Substitutions in a minibinder against UPF0125 protein FV185_05700

The target is UPF0125 protein FV185_05700 from unclassified Ferrovum.

Target sequence: MICIVGEYVDIKVVYALRDQQWLTSLSVPELTTLEDAIQLSHILDHVPQHEKAQLVFGINGKVRPHHTKLNQGDRVEIYRPRLVNPKEQRRQRA

Starting minibinder: QSEEEEAQRAIKTLIEILERKEIEFVKKMEERLKKDPSEEGEERVERLLDEASLLVNAQIAMFVDAVDEQGPKVDAQKYINVVDSFIDAN

All structures and binding effects described here are predicted by computation, and none is an experimental finding.

Design 1. Asp50Ser changes a residue in the binder's second helix that forms a salt bridge with target Arg82. The design ranks about level with the starting sequence, which remains the working design. Ser50 only grazes the arginine, so this charge pair appears to contribute little.

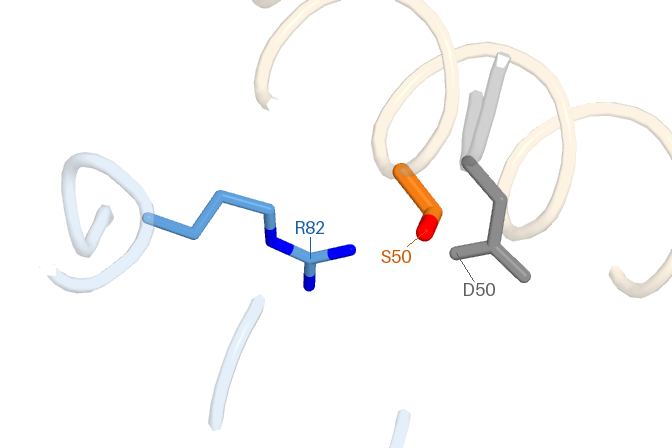
Asp50Ser beside target Arg82, with the old side chain in gray, the new one in orange and the target in blue. Dashes in these pictures mark polar contacts in a single prediction; only those that persist from model to model count as bonds in the text.

Design 2. Ala61Asn replaces a second-helix methyl group that rests against target Glu77. Predicted binding is far worse. Asn61 touches target Val14 as well as Glu77, but more contact need not mean a better fit: the site probably lacks room for a larger, polar side chain.

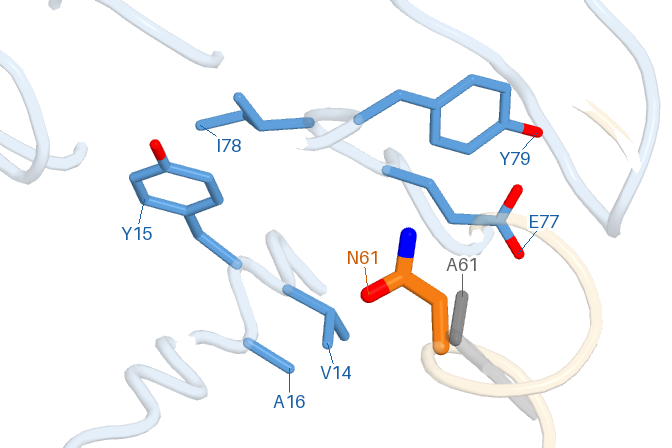
Ala61Asn among target residues including Val14, Glu77 and Tyr79.

Design 3. Ala61Arg and Asp68Gly alter binder residues that touch target Glu77 and Leu23, respectively. The pair ranks far lower than the working design. The binder cannot be placed reliably, so its new contacts are unknown. Arginine may crowd the interface and glycine may loosen the helix, but their effects cannot be separated.

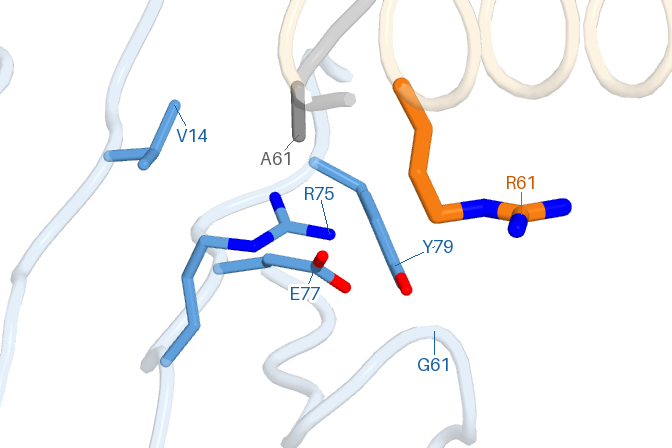
Ala61Arg with target Val14, Gly61, Arg75, Glu77 and Tyr79.

Design 4. Glu22Asn changes a first-helix residue lying against target Leu83, while Ala61Glu changes the alanine next to target Glu77. Together they are predicted to be very damaging. Again there is no trustworthy bound arrangement, though an acid beside target Glu77 could be repelled. Every design that enlarges Ala61 fares badly, whatever the charge, which suggests that size is the shared problem.

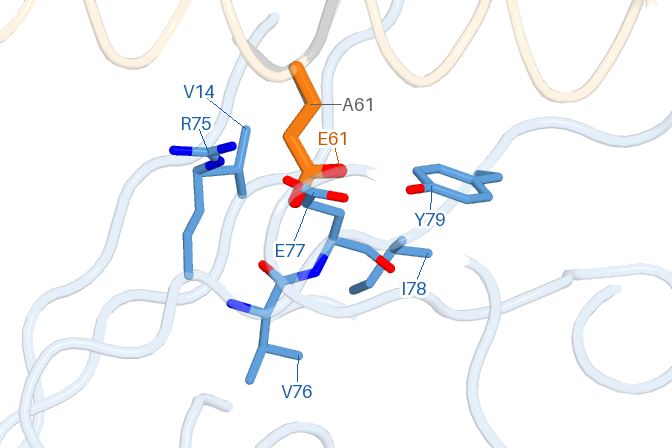
Ala61Glu, laid onto the earlier design's pose, near target Val14, Arg75, Glu77 and Tyr79.

Design 5. Ile23Pro replaces a first-helix contact with target Leu83, and Glu46Val replaces a second-helix salt bridge to target Arg82. This design is predicted to bind far worse. Neither new residue keeps a steady hold on the target, and binder Leu49 loses touch with target Arg82. Proline tends to break helices and valine cannot pair with a charge, so either could be responsible.

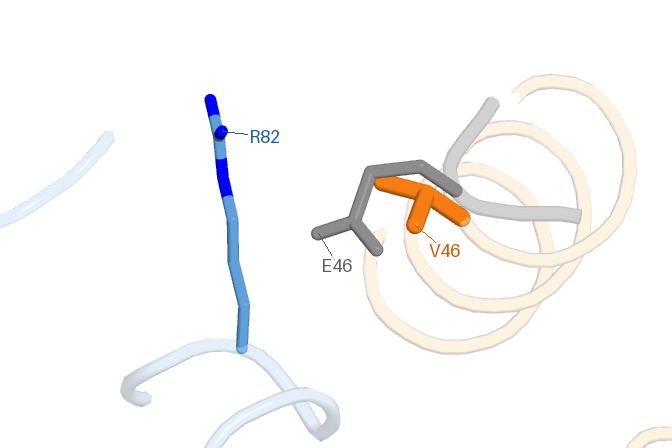
Glu46Val beside target Arg82.

Design 6. Arg9Lys in the first helix and Arg44Leu in the second change residues with no lasting target contact. The ranking is essentially unchanged, and neither is kept. The new side chains also stay clear of the target, which probably explains the tolerance.

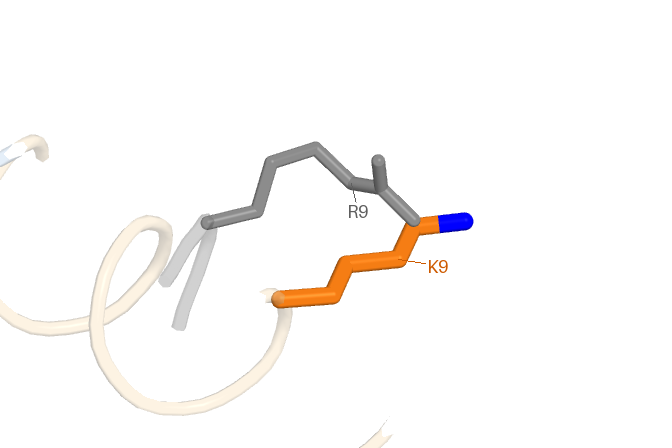
Arg9Lys, with no target residue near enough to be drawn.

Design 7. Asp50Tyr replaces a salt bridge to target Arg82, and Met62Gln changes a second-helix residue that brushes target Arg75. The combination is predicted to be tolerated, but is not adopted. Tyr50 makes only faint contact with target Arg82, as does Gln62 with target Gly61 and Arg75, and binder Leu49 loses its contact with target Arg82. The charge on binder Asp50 again looks dispensable.

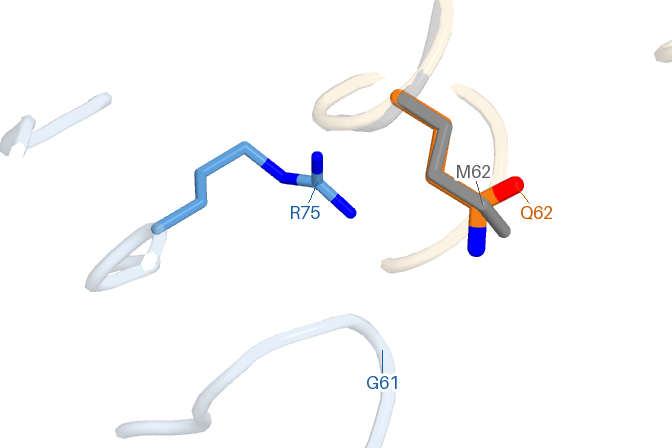
Met62Gln near target Gly61 and Arg75.

Design 8. Gln8Trp and Asp68Phe put aromatic rings at a first-helix position that skims target Gln21 and a second-helix position that meets target Leu23. The design ranks lower. Trp8 lightly touches target Asp19 and Gln21, and Phe68 stays against target Leu23. Elsewhere, binder Glu22 gains a salt bridge to target Arg80, while binder Lys12 leaves target Arg18. The rings may add bulk without becoming usefully buried, though neither is tested alone.

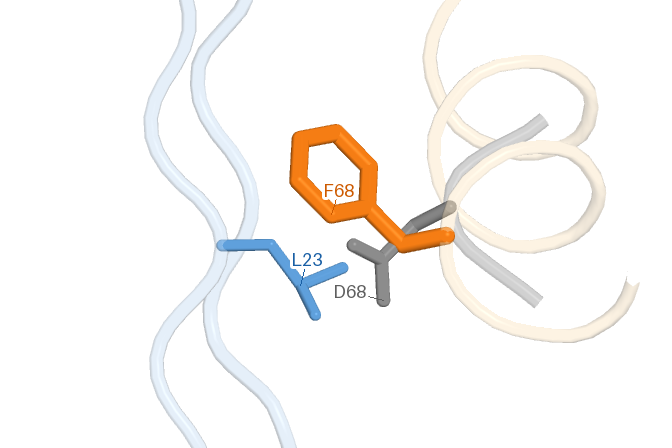
Asp68Phe beside target Leu23.

Design 9. Asp50Tyr, at the salt bridge to target Arg82, now comes with Ala58Leu, where the second helix sits against target loop residue Gly61. A large loss of binding is predicted. Tyr50 and Leu58 contact those same partners. Binder Leu49 and Ser53 lose target Arg82, however, while binder Ile15 gains target Ala16 and Leu17. Since Tyr50 is tolerated in design 7, the likelier cause is leucine wedging against the loop and shifting the binder, although no design isolates it.

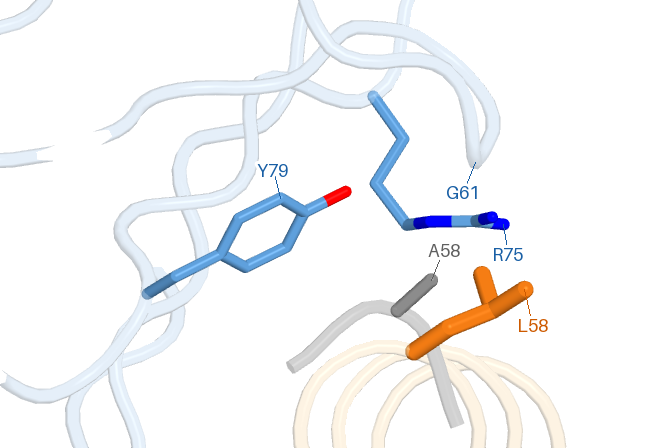
Ala58Leu with target Gly61, Arg75 and Tyr79.

Design 10. Ile23Met exchanges the side chain that leans on target Leu83. Predicted binding hardly moves, and the working design keeps isoleucine. Methionine reaches the same leucine, suggesting that either hydrophobic shape can serve here.

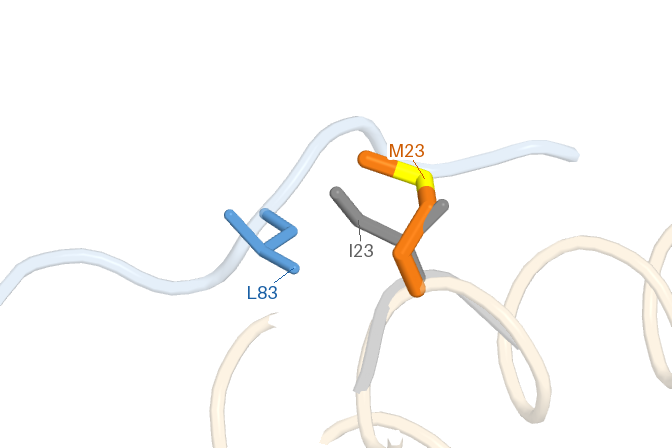
Ile23Met beside target Leu83, with the old binder laid onto the new pose.

Design 11. Asp68Asn removes the charge from the binder residue next to target Leu23. It ranks about the same and is not carried forward. Asn68 preserves the contact, and binder Asp65 settles against target Lys12. A leucine offers no charge to pair with, so the acid is probably unnecessary.

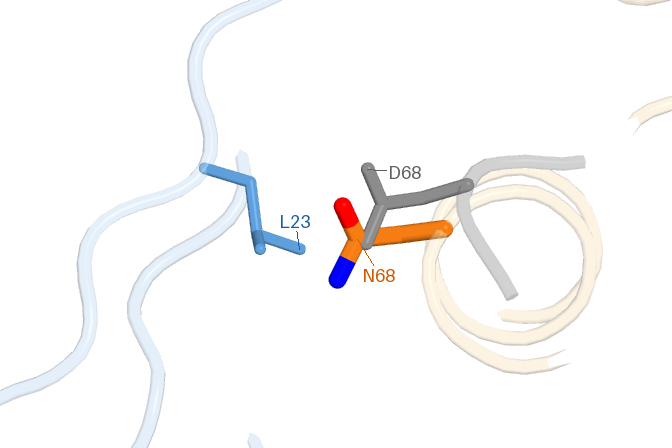
Asp68Asn beside target Leu23.

Design 12. Leu54His changes a second-helix residue nestled against target Val56, Val63 and Tyr79. The result is predicted to bind better and becomes the working design. His54 has the same partners, and binder Asp65 gains close contact with target Lys12, a change that brings no benefit in design 11. The flat, partly polar ring may suit the tyrosine and valines better, but the contacts alone do not explain the gain.

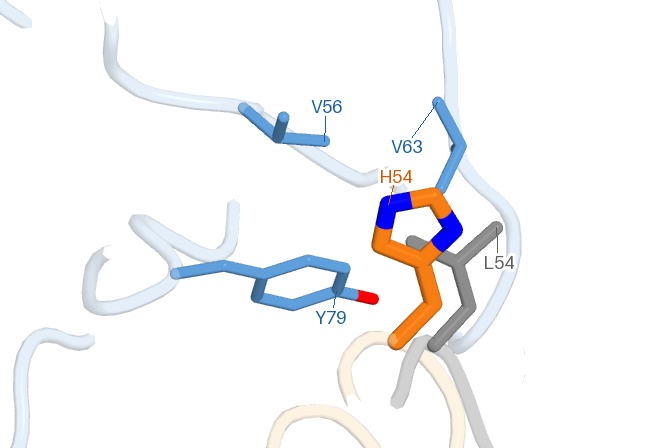
Leu54His with target Val56, Val63 and Tyr79.

Design 13. With His54 in place, Asp68Gln puts a longer, neutral side chain at the contact with target Leu23. The substitution is predicted to be tolerated, leaving the working design as it is. Gln68 still meets the leucine, which supports the idea that this position accepts various modest polar residues.

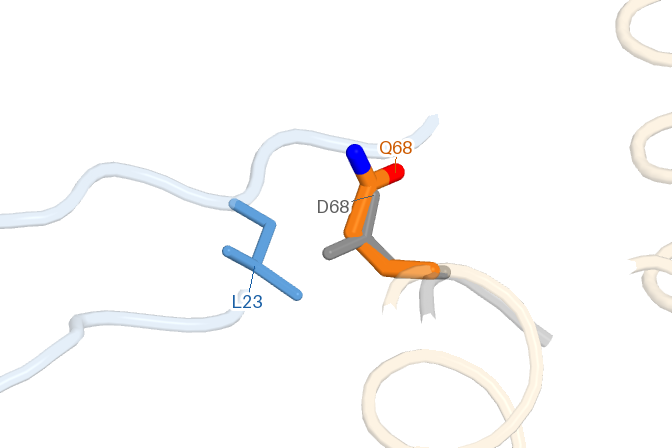
Asp68Gln beside target Leu23.

Design 14. Glu22Gly removes a side chain touching target Leu83, and Met62Leu changes one that lies against target Gly61 in the working design. This pair is predicted to bind worse. Gly22 has no stable partner, and Leu62 contacts target Arg75. Binder Glu46 gains a backbone hydrogen bond to target Arg82 and binder Leu49 reaches target Asn85, but target Lys12 loses its packing with binder Asp65 and its salt bridge with binder Glu69. A lost contact and a more flexible helix at Gly22 are plausible causes, though Leu62 may contribute.

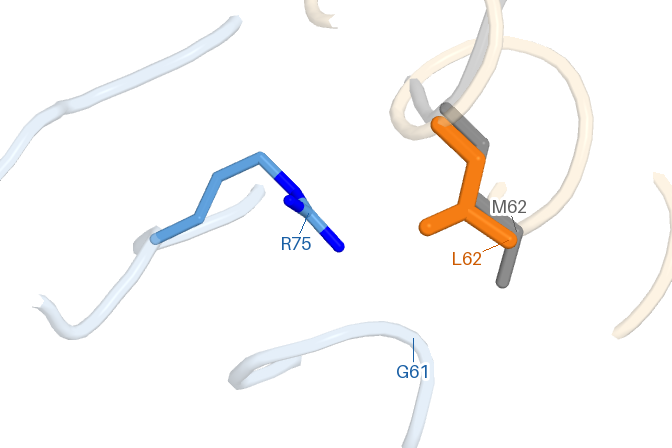
Met62Leu near target Gly61 and Arg75.

Design 15. Glu69Arg reverses the charge of a second-helix residue that forms a salt bridge with target Lys12. The ranking holds steady, and glutamate stays. Arg69 places a positive charge near the lysine with no evident penalty, perhaps because water screens these flexible side chains.

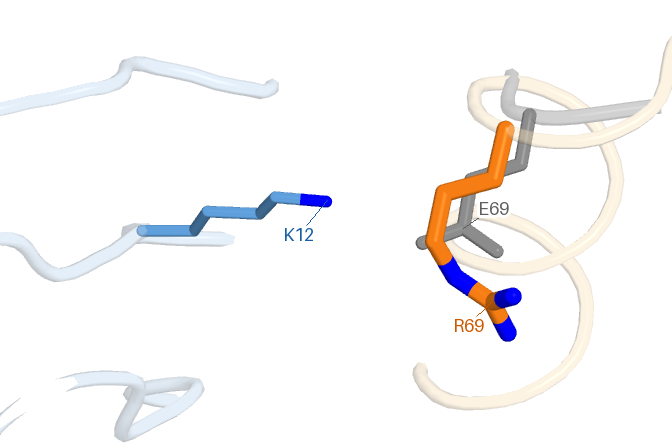
Glu69Arg beside target Lys12.

Design 16. Ile11Ala trims a first-helix residue that touches target Gln21. The predicted effect is neutral, so the working design is unchanged. Alanine still reaches the glutamine, although binder Asp65 sits less closely against target Lys12. The extra bulk of isoleucine seems to add little.

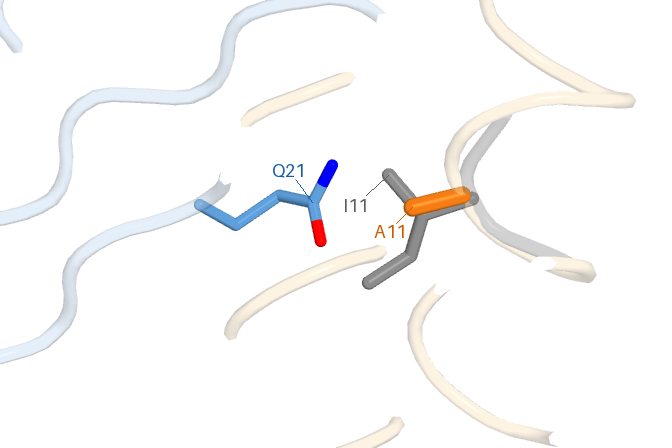
Ile11Ala beside target Gln21.

Design 17. Val26Gly changes a first-helix residue with no consistent target contact. It comes with Asn57Gln in the second helix, where asparagine touches target Tyr79 and hydrogen bonds to the backbone of target Arg80. The pair is predicted to be advantageous, and both join His54 in the working design. Gln57 keeps those interactions and also lies against target Arg80, while Gly26 just brushes target Val84. Binder Glu16 and Glu22 gain salt bridges to target Arg18 and Arg80, respectively, and binder Glu46 gains a backbone hydrogen bond to target Arg82; binder Lys12 loses target Arg18. The binder may sit better along the target's loops, but neither substitution can be credited alone.

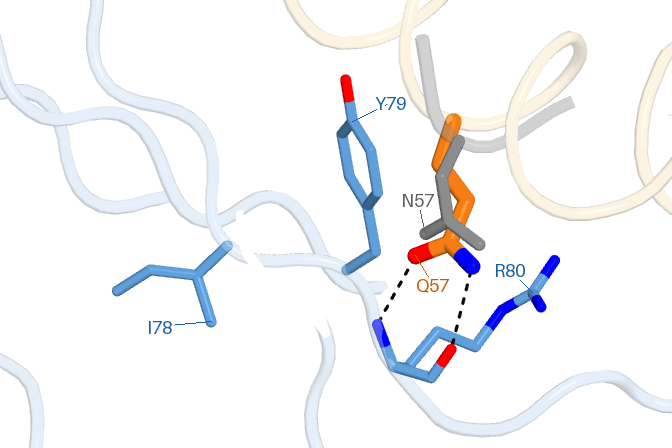
Asn57Gln with target Ile78, Tyr79 and Arg80.

Design 18. Ile15Asp replaces a first-helix contact with target Arg18, and Ile60Trp enlarges a second-helix residue that grazes target Ala16. The design ranks lower and is set aside. Trp60 lies against target Val14 and Ala16, but Asp15 finds no steady partner. Binder Leu33 and Val64 gain contacts with target Pro86 and Leu23, respectively, yet binder Glu16 loses its hold on target Arg18, and binder Glu19 loses its salt bridge to target Arg80. These first-helix losses probably outweigh the gains, whichever substitution causes them.

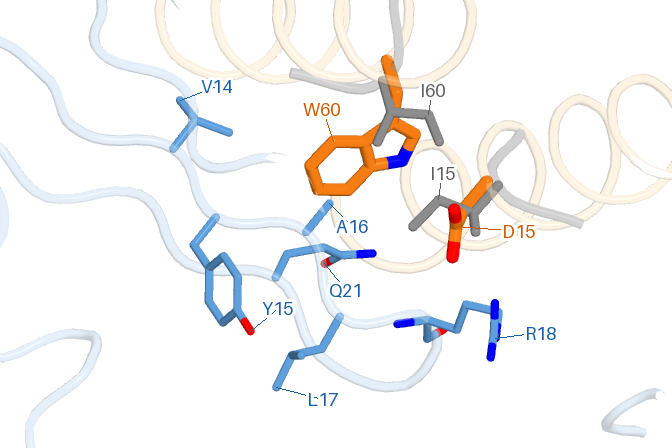
Ile60Trp and Ile15Asp among target residues including Val14, Ala16 and Arg18.

Design 19. Gln57Met replaces the side chain that contacts target Tyr79 and Arg80 and hydrogen bonds to the latter's backbone. Predicted binding is about the same, and glutamine is retained. Met57 touches both residues without the hydrogen bond, and binder Glu16 loses its salt bridge to target Arg18. Reach and packing may therefore matter more at this position than the polar bond.

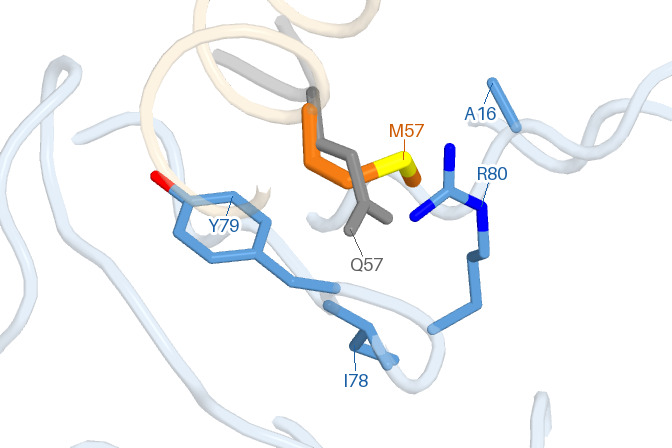
Gln57Met with target Ala16, Ile78, Tyr79 and Arg80.

The best design overall is design 17, which carries Val26Gly, Leu54His and Asn57Gln. It ranks far higher than the starting minibinder, and its interface is predicted with confidence.

Final sequence: QSEEEEAQRAIKTLIEILERKEIEFGKKMEERLKKDPSEEGEERVERLLDEASHLVQAQIAMFVDAVDEQGPKVDAQKYINVVDSFIDAN

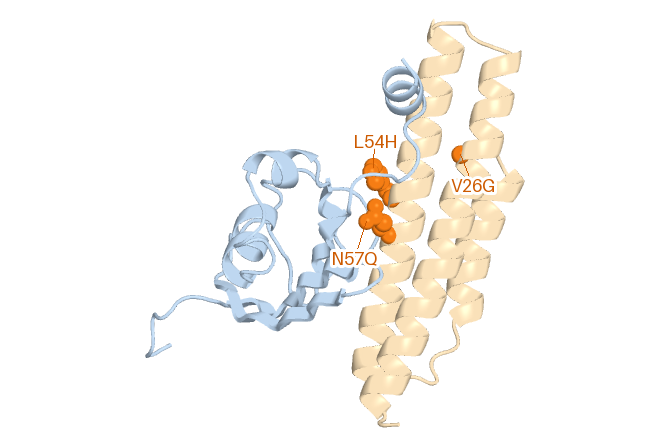
The final complex, with the target in pale blue, the binder in pale orange and the side chains that differ from the start as orange spheres.

The predictions favor a binder whose second helix fits closely against the target's strands and neighboring loops. At binder position 54 they prefer histidine to leucine against target Val56, Val63 and Tyr79. At position 57, glutamine and methionine both suit target Tyr79 and Arg80, though each is assessed only alongside binder Gly26. Alanine is favored at binder position 61, facing target Val14 and Glu77, and probably at position 58, facing target Gly61.

Around this center, the favored design sets binder Glu16, Glu19, Glu22 and Glu46 against the target's Arg18, Arg80 and Arg82. It also keeps hydrophobic side chains on the first helix, with Ile15 against target Arg18 and isoleucine at position 23 against target Leu83, where methionine serves equally. Support for keeping these acids and Ile15 is indirect, coming from modelled contacts and paired substitutions. Binder positions 11, 50, 68 and 69 are more forgiving, and the salt bridges at 50 and 69 appear optional.

The predictions argue most clearly against enlarging binder Ala61. With less certainty, they also disfavor bulk at binder position 58, proline or glycine at the contacts with target Leu83, loss of the acid at 46, aromatic rings at 8 and 68 together, and aspartate at 15 combined with tryptophan at 60.